# Designing a minibinder for an archaeal peptidase A2 domain-containing protein

The target is a peptidase A2 domain-containing protein from Archaea.

Target sequence: MLMNLIYRCKHLKLEEGVYVKRPLIPVTLIGRVQSLNFTAVLDSGSDFILLPLEVAESIGLEFNKEKKDTANTYDGNTISTTKSRVRIRIQKDREKQVFECKCAVFLGKETKFEEIIFGSSFFEHLKILFDYPHNKFQIKK

Starting minibinder: MAKVKLNQLTGRFYDEDTDYEYDQVQALVRVGGKLYSLIAEVDDLDEDSKEYIKDEFKKQLAKKGVKNVELI

Structure prediction before any mutation:
């Protein structure tokens, strides 16, 4: 049997008595300079792994700020990004997997800490089963 | 002692397995030109627990060799 990481969904409180399930995983983003740990959300509705510029620079990712792309946000706005690659470590219990993914680095002025979102470029590497009736999801290779 | 601003992301969660509701705080902090990521959880985020969270963040920084900081 190949890798099979089983996670419990977190219930995010939106308001009193109203909860939604979120597929959150602890991840390590590994760059040339250092590694940083985050809680990331899996979002099949997002195109990319989108990283804040501050994070990408701090871990030492390679990218060219002058080679800008435009990406659409879910709410219909546009943002300026540049392409890069990041190594990601996921682990649970005794299972550990490290792999390299394409990512987009956000080039905007905003420095507010935003949720780390793992979109389509993450899903290209793994099989993911969402089993919300059982309050869980699985990441398989 | 260096004053260091916390860039925080908070969320309120319920854990069905343990029947507990809690606040999770993730933070980014820059010290000496290097960025650190921090995470802590408390039952309820209020003025007392904010100080507890800062103490936990200082412990995490100390494990990474970062000392003598005031988190703001």

Every structure and outcome here is a computed prediction, and none has been tested in the lab.

## 1. What does Asp17Ile/Leu35Thr do?

The binder's loop residue Asp17 forms a salt bridge with target Arg8, while Leu35, on the third strand, packs against target Leu36, Glu54, Val55 and Ser58. The modelled interface deteriorates, so the starting design stays. Ile17 touches Arg8 without pairing with its charge, and of those four packing partners Thr35 keeps only Ser58. Binder Arg30 also loses its salt bridge to target Glu54. Any of these losses could contribute.

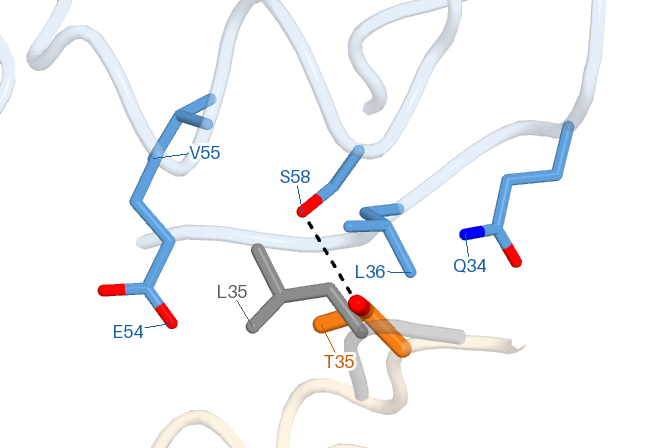
Leu35Thr near target Gln34, Leu36, Glu54, Val55 and Ser58, with the old side chain gray, the new one orange and the target's residues blue. Dashes in these pictures mark polar contacts in a single prediction; the discussion ignores those that don't recur across predictions.

## 2. How does Tyr36Phe/Glu41Asp fare?

On the binder's third strand, Tyr36 only grazes target Leu36, and Glu41 has no lasting partner. Predicted binding is essentially unchanged, and neither mutation is kept. The replacements are just as uninvolved, which probably explains the indifference.

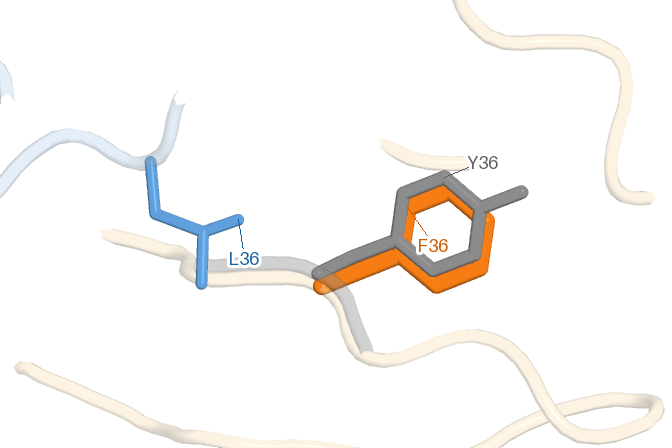
Tyr36Phe beside target Leu36.

## 3. What about Asp17Asn/Ala27Leu/Leu28His?

Besides Asp17's charge pair, this involves the binder's second strand, where Ala27 brushes target Phe113 and Leu28 packs against target Phe38 and Phe113. The candidate is a much poorer predicted binder, with no reliable placement on the target, and is dropped. Polar histidine may sit badly between the two phenylalanines, though the other mutations could share the blame.

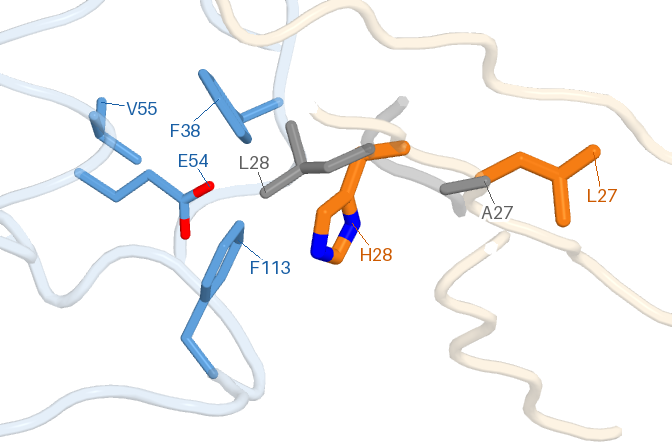
Leu28His and Ala27Leu with target Phe38, Glu54, Val55 and Phe113.

## 4. What follows from Tyr14Asp/Gln24Asn?

Tyr14, on the binder's first strand, pairs its backbone with target His11 and leans on His11 and Tyr19. Binder Gln24 hardly reaches target Thr39. The pair is expected to hurt and is left behind. The binding pose becomes uncertain, but a short, charged aspartate is plausibly a poor cover for the target's rings.

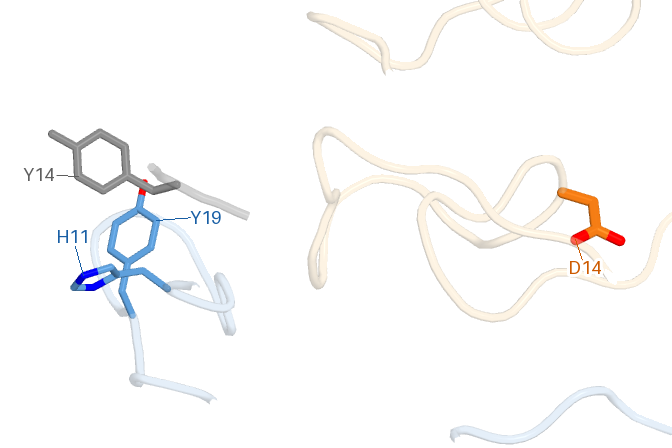
Tyr14Asp, overlaid on the earlier design's pose, with target His11 and Tyr19.

## 5. Does Leu9His/Tyr22Trp/Leu28Ile shift anything?

The binder's Leu9 rests on target Phe113 and Glu115, Tyr22 skims target Lys10, and Leu28 contacts the two phenylalanines. The modelled interface holds about level, and the starting design remains. His9 keeps both partners and adds Glu114, Trp22 settles against Lys10, and Ile28 still meets both rings. Preserved packing seems to make these swaps tolerable.

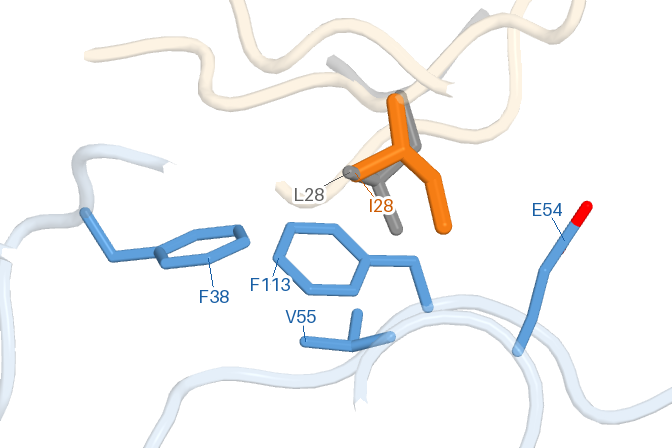
Leu28Ile with target Phe38, Glu54, Val55 and Phe113.

## 6. How does Asn7Tyr/Leu9His turn out?

Binder Asn7 hydrogen-bonds to the backbone of target Thr111 and Phe113, and Leu9 packs on the same target loop. This combination is computed to be strongly unfavorable and is discarded. No dependable pose emerges. Since His9 was tolerated in candidate 5, suspicion falls on Tyr7, whose bulky ring is unlikely to reproduce the small amide's hydrogen bonds.

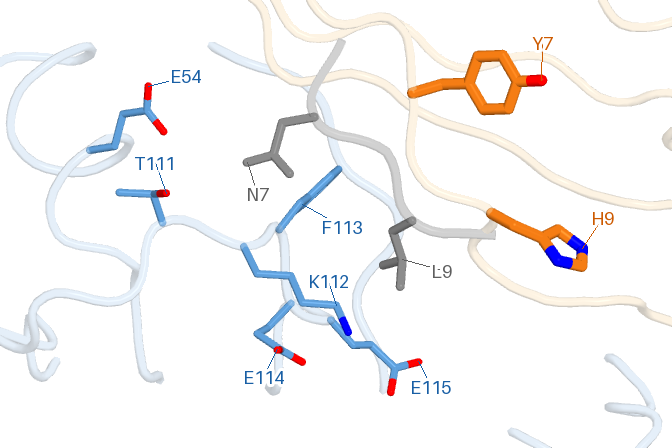
Asn7Tyr and Leu9His, overlaid on the earlier design's pose, with target Glu54 and Thr111 through Glu115.

## 7. What comes of Gln8Ser/Val29Ala?

Binder Gln8 makes only glancing contact with target Phe113, and Val29 has no regular contact. The modelled interface improves, making this the best design so far. Ser8 merely brushes target Lys112 and Phe113, Ala29 stays out of the interface, and binder Leu35 loses contact with target Leu36. The contacts do not explain the gain.

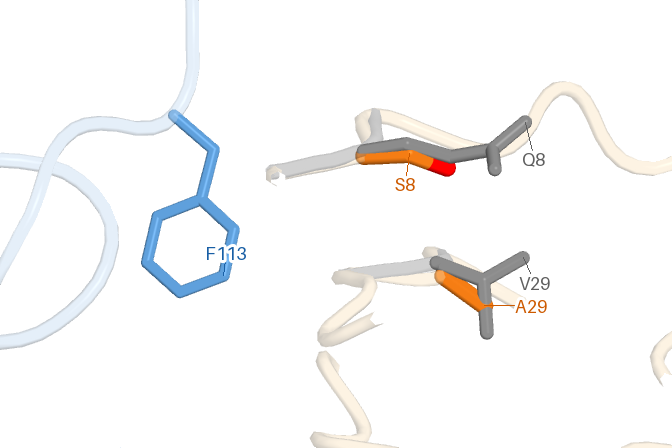
Gln8Ser and Val29Ala with target Phe113.

## 8. What is the effect of Gly11Arg/Tyr14Leu/Leu38Phe?

The binder's Gly11 and Leu38 have no stable partners, whereas Tyr14 lies against target His11 and Tyr19. The result is a better predicted binder, and all three mutations carry forward. Arg11 now packs on target Leu12, Leu14 retains the backbone pairing and the Tyr19 contact, and the binder's Phe38 stays uninvolved. Binder Glu16 gains a salt bridge to target Arg8, although binder Asp15 loses one to target Lys10. Extra packing along the first strand may help, but no mutation can be credited alone.

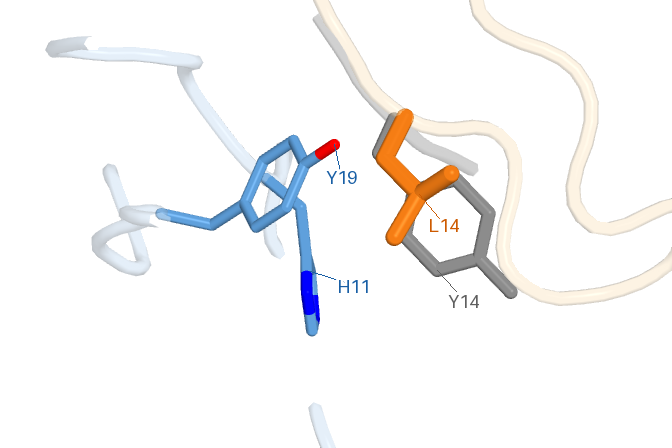
Tyr14Leu with target His11 and Tyr19.

## 9. Where does Leu9Asn/Tyr22Thr/Ile39Trp lead?

In the best design so far, Leu9 touches target Phe113 and Glu115, Tyr22 hydrogen-bonds to target Lys10, and Ile39 packs against target Phe38. The modelled interface deteriorates sharply, so none of these mutations is kept. Asn9 holds only Phe113, Thr22 loses Lys10, and Trp39 just grazes target Thr39. Binder Glu16 also lets go of target Arg8 and Asn135. The cost may be spread over several sites.

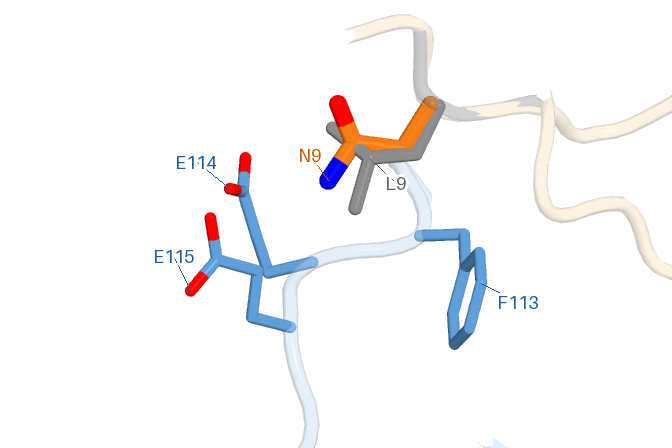
Leu9Asn with target Phe113, Glu114 and Glu115.

## 10. What happens with Glu21Leu/Glu41Leu?

Binder Glu21 forms a salt bridge with target Lys13 and a hydrogen bond with target Tyr19, while Glu41 now pairs with target Lys10. The swap is expected to hurt and is set aside. Leu21 keeps only packing against Tyr19, Leu41 loses its partner, and binder Tyr22's bond to Lys10 disappears. Removing two acids from beside the target's lysines is a plausible cause.

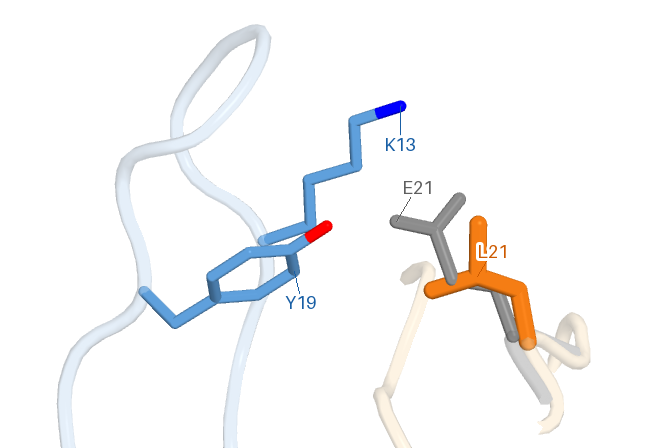
Glu21Leu with target Lys13 and Tyr19.

## 11. Does Thr18Lys/Gln24Ile/Lys50Leu matter?

The binder's Thr18, in a loop, and Lys50, in a helix, make no persistent contact, and Gln24 scarcely meets target Thr39. Predicted binding barely moves, and the mutations are not retained. Lys18 and Leu50 remain unengaged, while Ile24 brushes target Lys10. These positions seem peripheral.

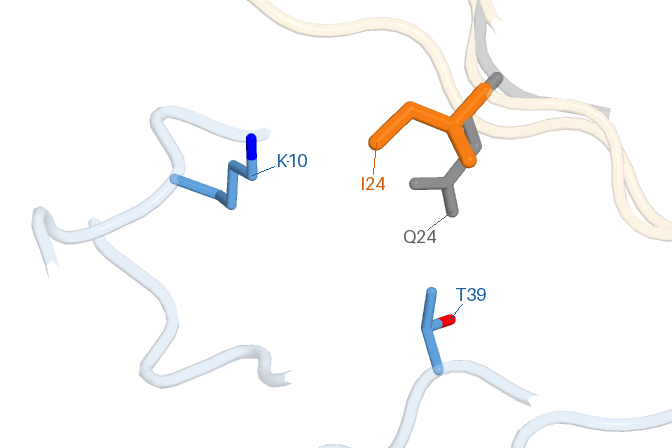
Gln24Ile with target Lys10 and Thr39.

## 12. What does Leu9Phe/Glu21Lys/Ile39Gly bring?

These binder positions contact the target's Phe113 loop, its Lys13 and Tyr19, and its Phe38, respectively. The candidate is a far poorer predicted binder and goes no further. Phe9 preserves leucine's contacts, but Lys21 keeps only packing on Tyr19, and Gly39 loses Phe38. Binder Glu16 and Tyr22 also lose polar contacts. A positive charge near target Lys13 may be costly, though it is not tested alone.

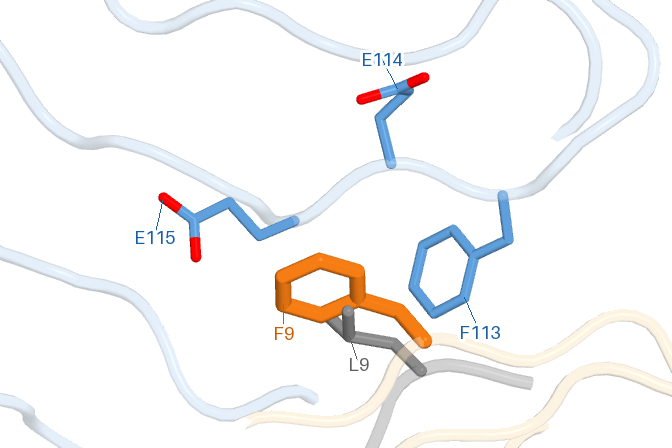
Leu9Phe with target Phe113, Glu114 and Glu115.

## 13. How does Glu16Arg/Glu21Gly compare?

Binder Glu16 pairs with target Arg8 and hydrogen-bonds to target His11 and Asn135, while Glu21 engages target Lys13 and Tyr19. The change is computed to be roughly neutral and is not adopted. Arg16 only packs on His11, and Gly21 has no steady partner. Binder Ser37 regains contact with target Leu36 and Phe38, perhaps compensating. Neither acid appears essential, so losing Glu21's salt bridge cannot by itself explain candidates 10 and 12.

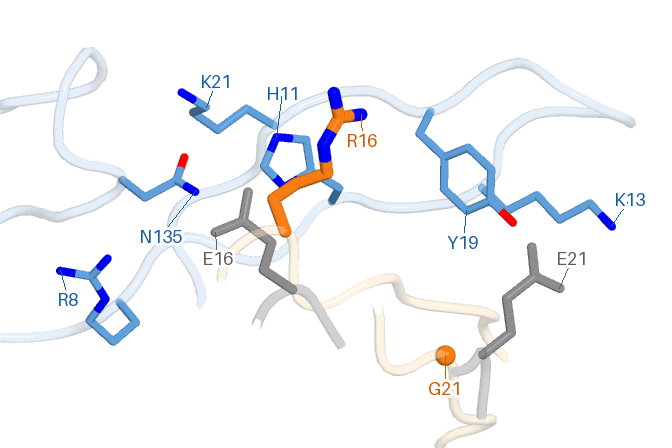
Glu16Arg and Glu21Gly with target Arg8, His11, Lys13, Tyr19, Lys21 and Asn135.

## 14. What about Arg12Glu/Phe13Ile/Leu14Tyr?

Binder Arg12 pairs its backbone with target Lys13, despite their like charges. Phe13 covers target Lys10, His11, Leu12 and Leu24, and Leu14 touches target Tyr19. The modelled interface is no better or worse overall, so the best design so far stands. Glu12 removes the like-charge pairing without forming a salt bridge, Ile13 keeps only Lys10 and Leu12, and Tyr14 adds packing on His11. Both backbone pairings survive, and the gains and losses may cancel.

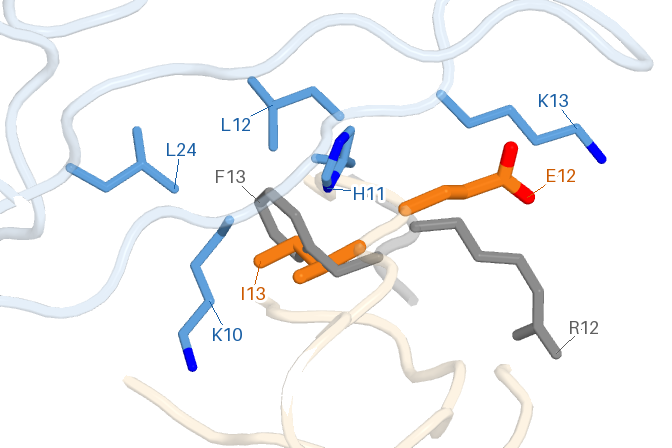
Phe13Ile and Arg12Glu with target Lys10, His11, Leu12, Lys13 and Leu24.

## 15. What results from Asn7Val/Gln26Ile/Phe38Tyr?

The binder's Asn7 and Gln26 hydrogen-bond to the backbone of target Phe113 and Thr39, respectively, while its Phe38 has no lasting contact. The set is computed to be unfavorable and is dropped. Val7 hardly touches Phe113, Ile26 packs without hydrogen bonding, and Tyr38 remains idle. Nonpolar side chains cannot replace the amides' bonds, which probably accounts for the decline.

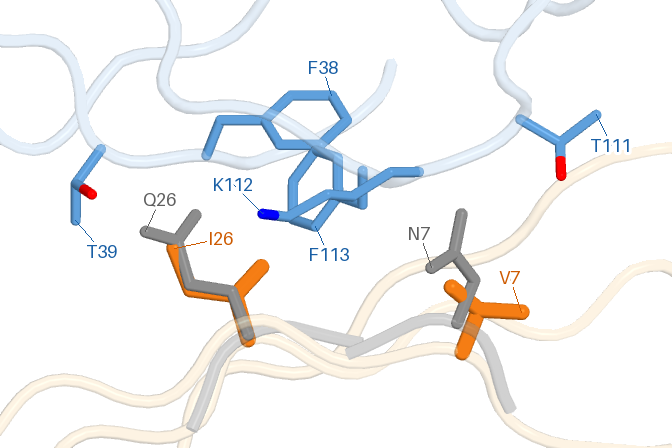
Gln26Ile and Asn7Val with target Phe38, Thr39, Thr111, Lys112 and Phe113.

## 16. How does Leu9Lys/Arg11Lys/Leu14Trp play out?

Along the binder's first strand, Leu9 meets target Phe113 and Glu115, Arg11 meets Leu12, and Leu14 meets Tyr19. This is a poorer predicted binder, and it is not carried on. Lys11 gains a salt bridge to Glu115 and Trp14 adds packing on target His11, but Lys9 loses Glu115, and binder Glu16 releases target Arg8 and Asn135. The losses may outweigh the gains.

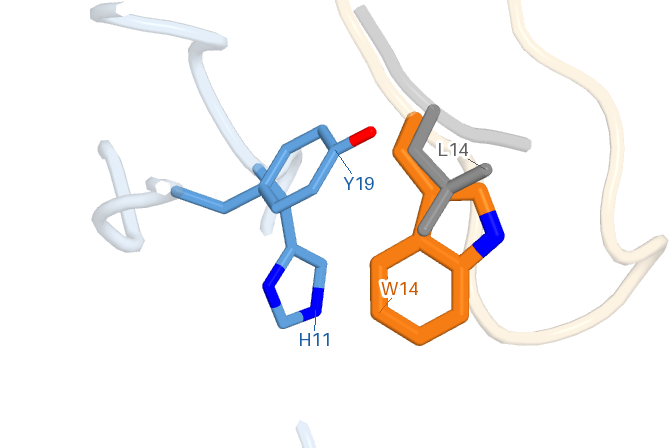
Leu14Trp with target His11 and Tyr19.

## 17. What does Asp17Tyr/Tyr20Gln/Ile39His do?

Binder Asp17 still pairs with target Arg8, Tyr20 has no regular partner, and Ile39 rests on target Phe38. The modelled interface improves, and this becomes the best design so far. Tyr17 hydrogen-bonds to Arg8, while Gln20 and His39 make no steady contact. Binder Gln26 adds a hydrogen bond to target Thr39, which may help, but several packing contacts vanish and the cause is unclear.

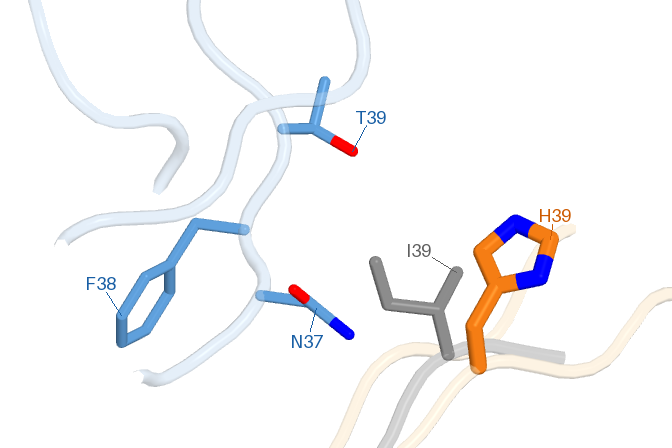
Ile39His with target Asn37, Phe38 and Thr39.

## 18. What comes of Tyr17Gln/Leu28Ala/Glu41Pro?

Binder Tyr17 bonds to target Arg8, Leu28 packs on target Phe38 and Phe113, and Glu41 now only skims target Lys10. These mutations are expected to hurt badly and are not kept. The binder has no trustworthy pose. Alanine may be too small to span the two rings, consistent with isoleucine being tolerated, but proline could also disrupt the third strand.

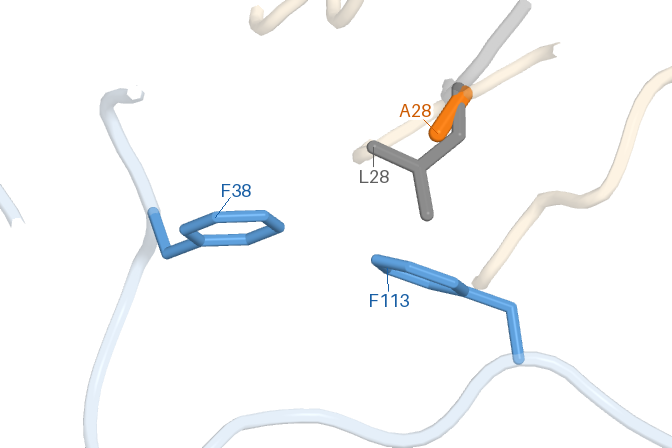
Leu28Ala with target Phe38 and Phe113.

## What this target wants from a binder

The best design overall is candidate 17, which combines Gln8Ser/Val29Ala, Gly11Arg/Tyr14Leu/Leu38Phe and Asp17Tyr/Tyr20Gln/Ile39His. It is a far better predicted binder than the starting design, and its interface is modelled with confidence.

Final sequence: MAKVKLNSLTRRFLDEYTDQEYDQVQALARVGGKLYSFHAEVDDLDEDSKEYIKDEFKKQLAKKGVKNVELI

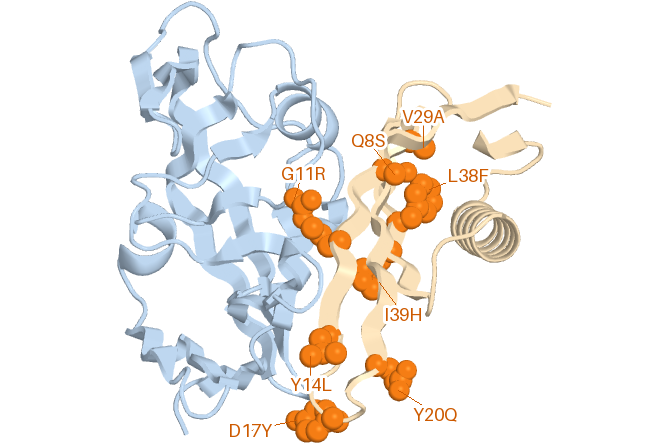
The final complex, with the target pale blue, the binder pale orange and side chains that differ from the start as orange spheres.

The predictions favor a binder strand whose positions 12 and 14 pair backbone to backbone with target Lys13 and His11. Phe13 covers target Leu12 and Leu24, and leucine or tyrosine at 14 covers target Tyr19.

They also favor nonpolar packing around the target's phenylalanines and nearby helix. Leucine or isoleucine at binder position 28 spans target Phe38 and Phe113, Leu9 lies on the Phe113 loop, where histidine is also tolerated, and Leu35 meets target Leu36 and Val55. The amides of binder Asn7 and Gln26 look worth keeping, though Asn7 is not a main contact in the final model.

Polar contacts complete the interface. Binder Glu16 and Tyr17 meet target Arg8, Glu21 meets Lys13, Tyr22 meets Lys10, and Arg11 and Arg30 pair with target Glu115 and Glu54. Some are negotiable, since the acids at 16 and 21 can go together at little predicted cost.

The predictions argue against histidine or alanine at binder position 28, tyrosine or valine at 7, asparagine or lysine at 9, aspartate at 14, lysine at 21 and threonine at 35. Each was tried alongside other mutations, so these cautions are inferences.